# Helical minibinder against a DUF3006 domain-containing protein: substitutions at the interface

Target, a DUF3006 domain-containing protein from Bacillaceae: MNKYRLDRFEGTFAILVHEEAGGNELPVLKERLVASAKPGDILIIDFDSMGSLKHVEILPEVKKMENA
Starting binder, a 94-residue minibinder: NNPFELPSEGELERLASIAVKYIFKIKSPSKLEKIVKLIEENLPPEFLDLFQYLLYLRSFSEKEAIRLLKEAVRKNGISKKEFEIFVNIIKEVN

## The site

The binder met the target through three helices. On helix 2, L32 and V36 lay against target F13, P27 and L29, P29 touched E10, and E33 hydrogen-bonded to T12. On helix 3, D49 formed a salt bridge with target R32, Q52 hydrogen-bonded to the backbone of P27 and L29, and Y53 and Y56 packed on F47. On helix 4, A72, K75 and N76 met the target loop around S49 and M50.

Every structure here was modelled, and every verdict on binding is a prediction drawn from a score of the modelled interface, not a measurement. Each mutant was compared with the reference, the best design so far. Its substitutions were kept only if it was predicted to bind better.

## Helix 2 and the outer positions

The first mutant combined L32->F and E33->D on helix 2. Think of the pair as a neutral edit for predicted binding. F32 kept the packing of L32 on target F13 and P27. D33 kept both hydrogen bonds to T12 but lost E33's packing on G11, T12 and F13, perhaps because its side chain is shorter. Binder L55 now packed on F13 and P27, which may have compensated. The reference was unchanged.

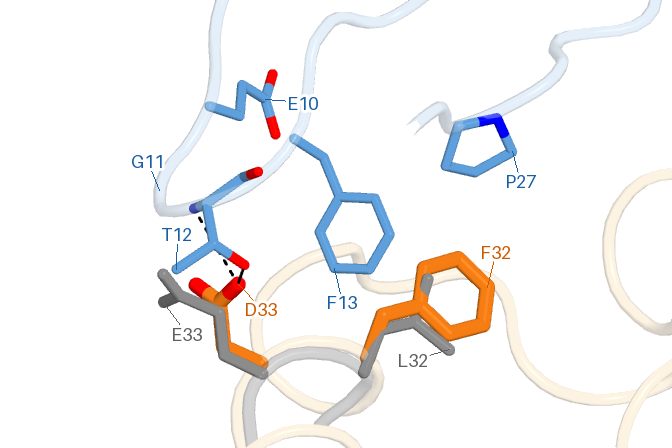
L32->F and E33->D on helix 2, old side chains gray and new ones orange, with target E10, G11, T12, F13 and P27 in blue. These views use one predicted model apiece and draw its polar contacts as dashes; the text follows the consensus of the predictions, so the two can differ.

The next mutant carried K70->A on helix 4. By the model's reckoning it was about as good a binder as the reference. Neither K70 nor A70 had a steady target contact, so losing the lysine's charge cost little. E33 lost its hydrogen bond to the T12 side chain, with no visible effect on the verdict. The reference stood.

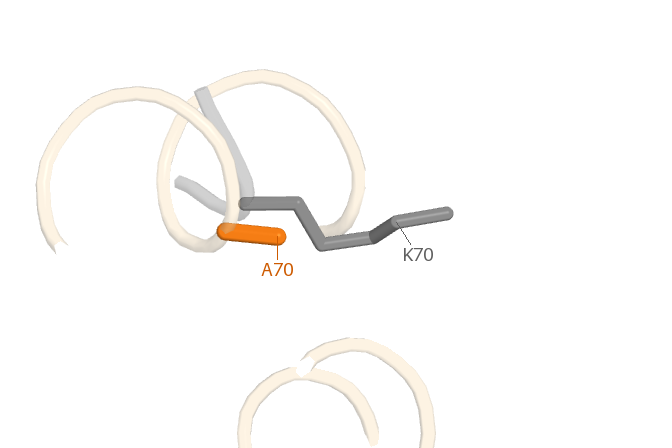
K70->A on helix 4, with no target residue close enough to be drawn.

L48->I, near the start of helix 3, followed. This variant was predicted to be no different from the reference in binding, or nearly so. L48 only grazed target R32, and I48 brushed L29 and R32. The two side chains are similar in size and both nonpolar, which fits the small effect. The reference was kept.

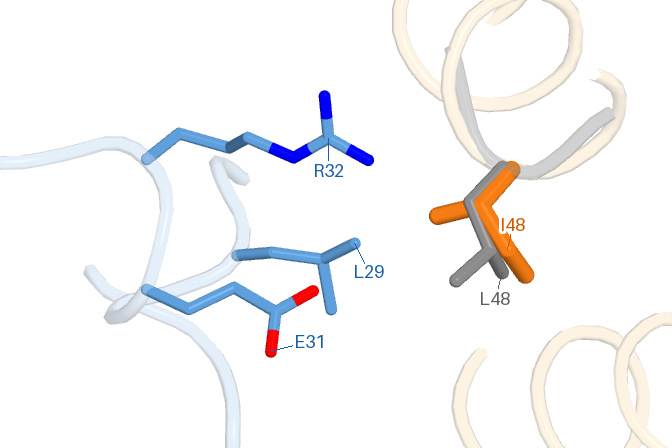
L48->I on helix 3, with target L29, E31 and R32.

## The middle of helix 3

Entry for the Q52->Y variant. Verdict: a badly impaired binder, as predicted. Q52 had reached the backbone of target P27 and L29 with hydrogen bonds while packing on V28 and F47. The model gave Y52 no reliable placement, so its new contacts could not be read. Tyrosine lacks glutamine's amide and is bulkier, which probably suited this spot poorly. The reference did not change.

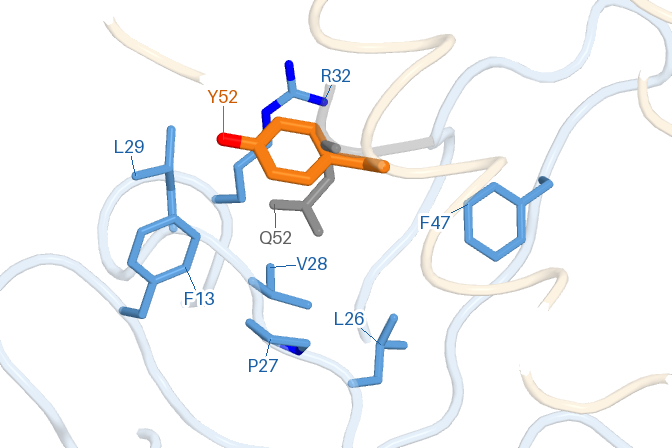
Q52->Y on helix 3, with target F13, L26, P27, V28, L29, R32 and F47.

The Y56->S mutant, one turn further along, should bind the target far less avidly than the reference, according to the model. Y56 had packed on target F47. Serine is small and has no ring to cover that phenylalanine, a likely reason for the drop, although S56 was not placed with confidence either. The reference remained as before.

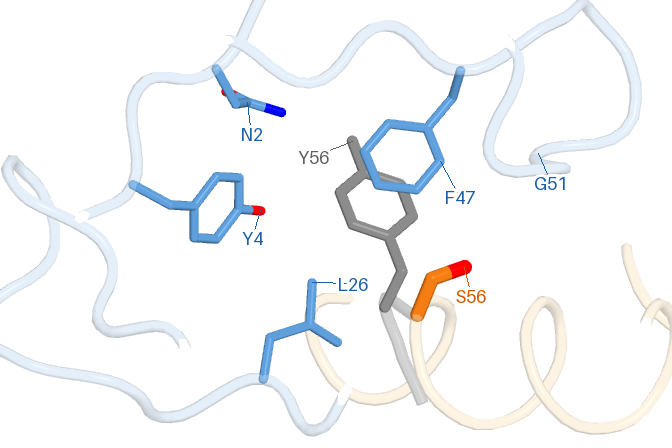
Y56->S on helix 3, with target N2, Y4, L26, F47 and G51.

## Helix 4 at the M50 loop, and Y56 again

Think of A72->Y, on helix 4, as a downgrade to predicted binding, plain rather than drastic. A72 had packed on target M50. Y72 packed on both M50 and G51, yet the neighboring K75 lost its hydrogen bond to S49. The larger side chain may have crowded the loop, making more contact of its own at a neighbor's expense. The substitution was not carried forward.

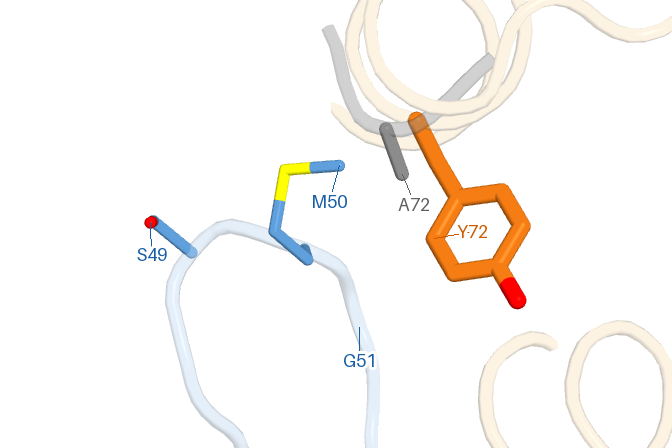
A72->Y on helix 4, with target S49, M50 and G51.

Another mutant paired Y56->L on helix 3 with E71->Y on helix 4. By the model's reckoning it was a much weaker binder than the reference. L56 still packed on target F47 and added L26, while Y71 had no steady contact where E71 had brushed S49. Around them, Y53 lost its packing on F47, A72 its packing on M50, and K75 its hydrogen bond to S49. D49 gained contacts with M50 and S52, and the backbone of L50 hydrogen-bonded to that of M50. The contacts suggest a shifted interface, but they cannot say which substitution caused it. The reference stayed put.

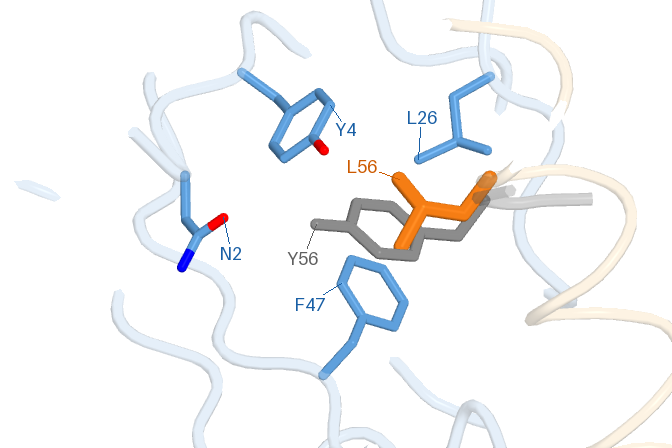
Y56->L on helix 3, with target N2, Y4, L26 and F47.

## Helix 3, from R32 to P27

Q52->K and L55->M were tried together. The variant was predicted to be a far weaker binder than the reference. K52 gave up the amide that had hydrogen-bonded to the backbone of target P27 and L29. L55 had only skimmed F13, L26 and P27, and methionine is also nonpolar. The lost amide is thus the likelier problem, but neither new side chain was placed reliably and the two were not separated. The reference was retained.

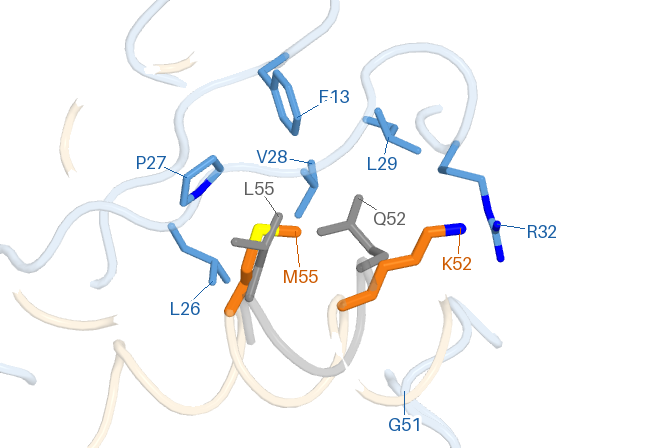
Q52->K and L55->M on helix 3, with target F13, L26, P27, V28, L29, R32 and G51.

Entry for the D49->T variant. Verdict: an improved binder, by prediction. D49 had formed a salt bridge with target R32, and T49 replaced it with a hydrogen bond to the same arginine. Y56 gained packing on L26, while P29 lost its packing on E10. Giving up a salt bridge would not obviously help, and these contacts do not fully explain the gain. T49 became part of the reference.

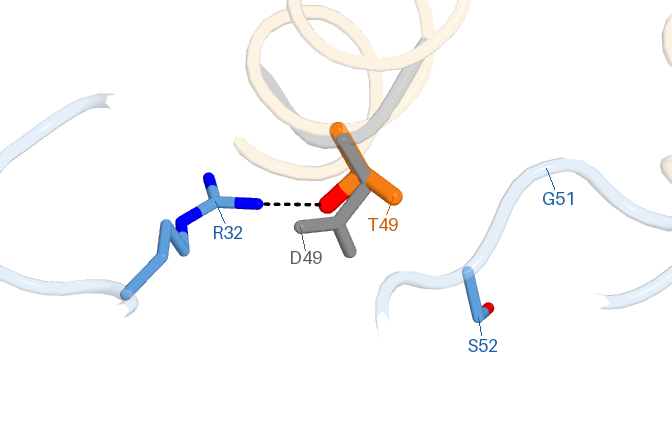
D49->T on helix 3, with target R32, G51 and S52.

With T49 in place, L48->Y on helix 3 was joined to N76->W on helix 4. The double mutant should bind the target far less avidly than the reference, by the model's estimate. L48 had skimmed L29, E31 and R32, while N76 had hydrogen-bonded to the backbone of M50. Tryptophan is much bulkier than asparagine and lacks its amide, so that contact was probably hard to replace. Neither new residue had a dependable pose, and the blame could not be divided. The reference held.

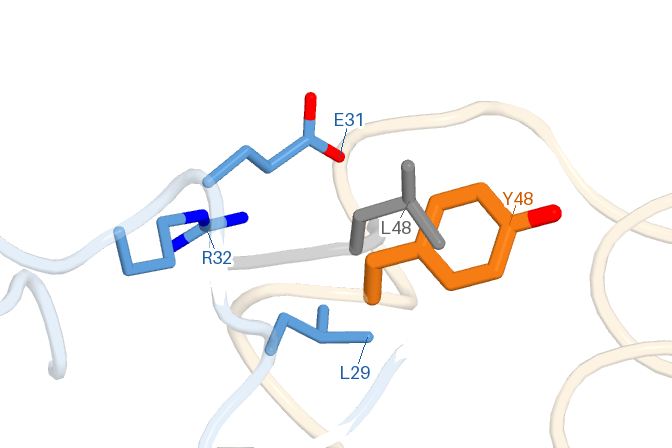
L48->Y on helix 3, with target L29, E31 and R32.

Y53->L and L55->M, both on helix 3, came next. Think of the pair as a severe downgrade to predicted binding. Y53 had packed on target F47 and G51; L53 packed on M50 and G51, leaving F47. M55 packed on F13 and P27, more firmly than L55 had. On helix 4, K75 lost its contacts with S49, and N76 exchanged its hydrogen bond to the M50 backbone for packing on M50. Loss of the aromatic ring beside F47 may have mattered most, though the pair was not split. Neither substitution was kept.

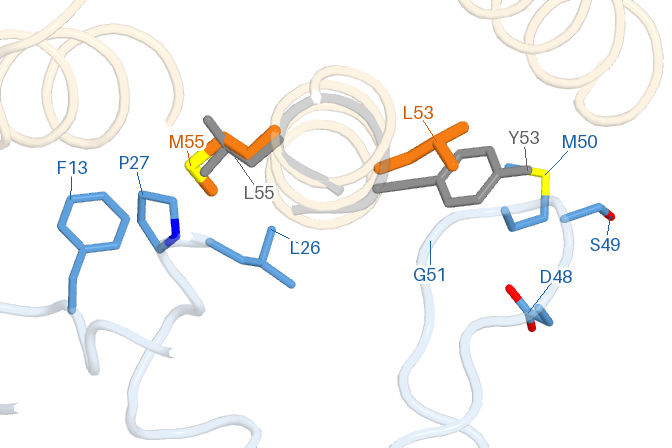
Y53->L and L55->M on helix 3, with target F13, L26, P27, D48, S49, M50 and G51.

L48->P and R58->K, also on helix 3, were then combined. By the model's reckoning this variant was a far weaker binder than the reference. P48 still brushed target R32, and K58 lost R58's slight touch on P27. Larger losses lay elsewhere: E33 came off F13, A72 came off M50, and K75 lost its hydrogen bond to S49. Proline fits poorly within a helix, so a disturbed helix 3 is a reasonable suspicion, though not an isolated cause. The reference was unaltered.

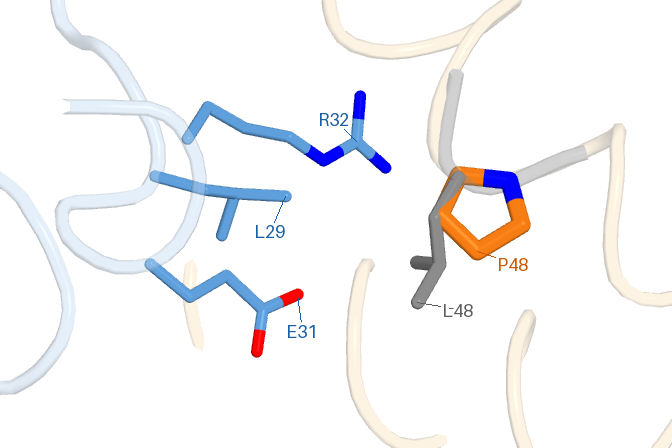
L48->P on helix 3, with target L29, E31 and R32.

## Position 72 on helix 4

A72->Q returned to the M50 loop. The variant was predicted to be a weaker binder than the reference. Q72 kept the packing on M50 and added hydrogen bonds to the backbone of S49 and M50. K75, however, lost both its hydrogen bond to S49 and its packing there, and Y56 lost L26. As with tyrosine, a larger side chain at 72 seemed to displace K75. Alanine stayed in the reference.

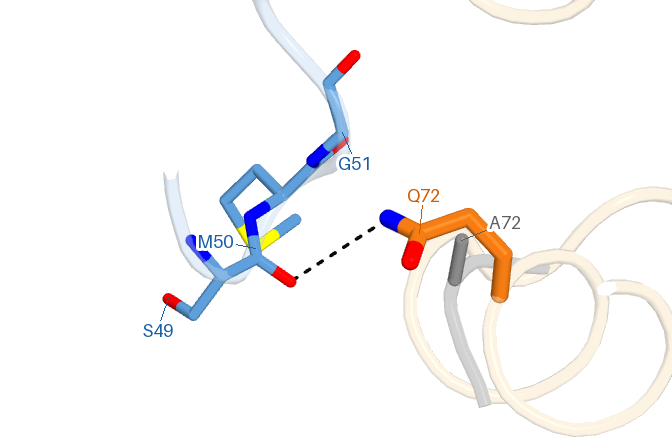
A72->Q on helix 4, with target S49, M50 and G51.

## The F13 and P27 surface

Entry for the variant with L32->R on helix 2 and F51->K on helix 3. Verdict: a severely impaired binder, as computed. L32 had packed on target F13 and P27, and F51 had lightly touched F13. Both substitutions put a positive charge near a nonpolar surface, a probable penalty, but neither new side chain was placed with confidence and their shares remain unknown. The reference was not updated.

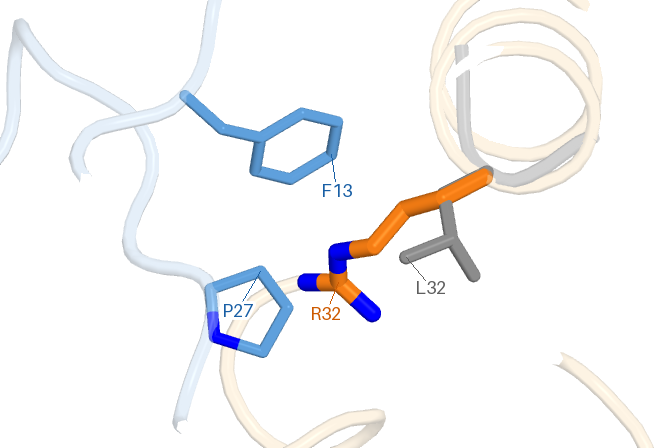
L32->R, laid onto the earlier design's pose, with target F13 and P27.

The L55->K mutant, a single change on helix 3, should bind the target far less avidly than the reference, the model indicated. L55 made only light contact with F13, L26 and P27, but those neighbors are nonpolar, and a charged lysine would probably be unwelcome among them. K55 had no trustworthy pose to confirm this. L55 was kept.

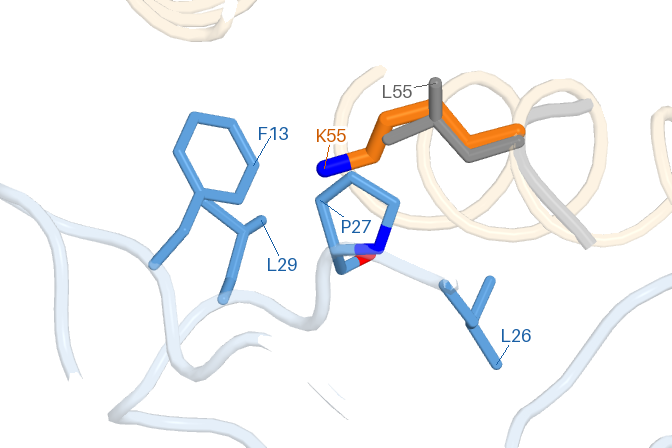
L55->K, laid onto the earlier design's pose, with target F13, L26, P27 and L29.

P29->I on helix 2 was paired with N76->R on helix 4. Think of the pair as an upgrade to predicted binding. P29 had merely skimmed E10 and F13; I29 packed on E10, F13, I15 and P27. R76 kept N76's hydrogen bond to the M50 backbone, packed on M50 and hydrogen-bonded to S52. More nonpolar contact at one end and a longer polar reach at the other both look favorable, but the gain belongs to the pair. I29 and R76 joined T49 in the reference.

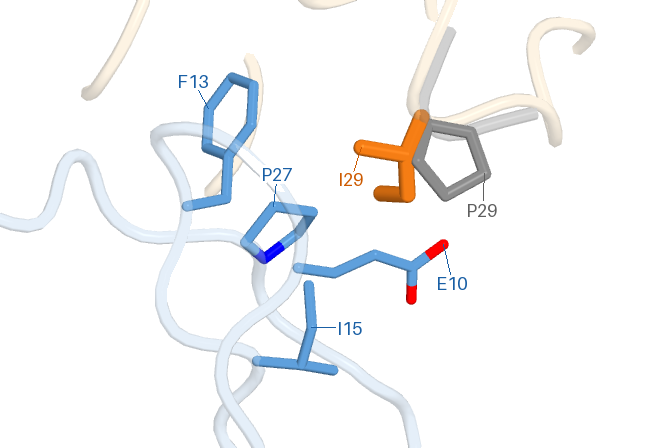
P29->I on helix 2, with target E10, F13, I15 and P27.

## The N-terminal loop

P3->D altered the loop at the binder's N-terminus. By the model's reckoning this variant was about as good a binder as the reference. Neither P3 nor D3 had a steady target contact, which fits the lack of effect. The reference was left as it was.

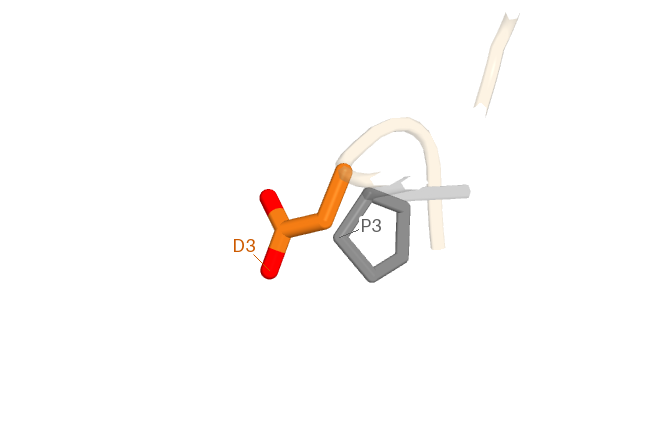
P3->D in the N-terminal loop, with no target residue close enough to be drawn.

The best design overall was therefore the start with D49->T, P29->I and N76->R, predicted to bind far better than the starting binder, with a confidently modelled interface.

Final binder: NNPFELPSEGELERLASIAVKYIFKIKSISKLEKIVKLIEENLPPEFLTLFQYLLYLRSFSEKEAIRLLKEAVRKRGISKKEFEIFVNIIKEVN

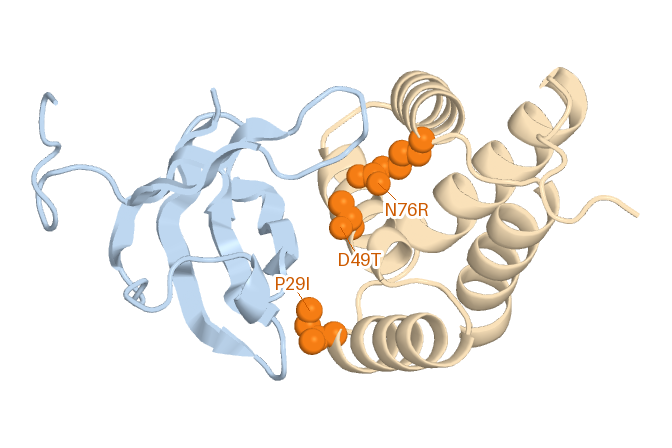
The whole final complex, target pale blue and binder pale orange, with the side chains that differ from the start as orange spheres.

## What this target wants from a binder

The predictions favor nonpolar side chains facing target F13 and P27. Lysine at 55 was costly on its own, and arginine at 32 failed alongside a second lysine. Phenylalanine at 32 was tolerated together with E33->D. Isoleucine at 29 looks useful, though it was tested only with R76.

In the middle of helix 3, they favor glutamine at 52, where neither tyrosine nor, in a pair, lysine served. They also favor tyrosine at 56 and probably at 53, beside F47; the leucine swaps at both positions came with other changes. Threonine at 49, facing R32, was preferred to aspartate in a direct test.

At the M50 loop, the predictions favor a small residue at 72, leaving K75 free to reach S49. At 76 they lean toward a polar side chain that can reach the M50 backbone, with arginine promising and tryptophan doubtful, both judged only in pairs. Positions 3 and 70 made no steady contact and tolerated change. Position 48 accepted isoleucine, but proline within that helix is best avoided.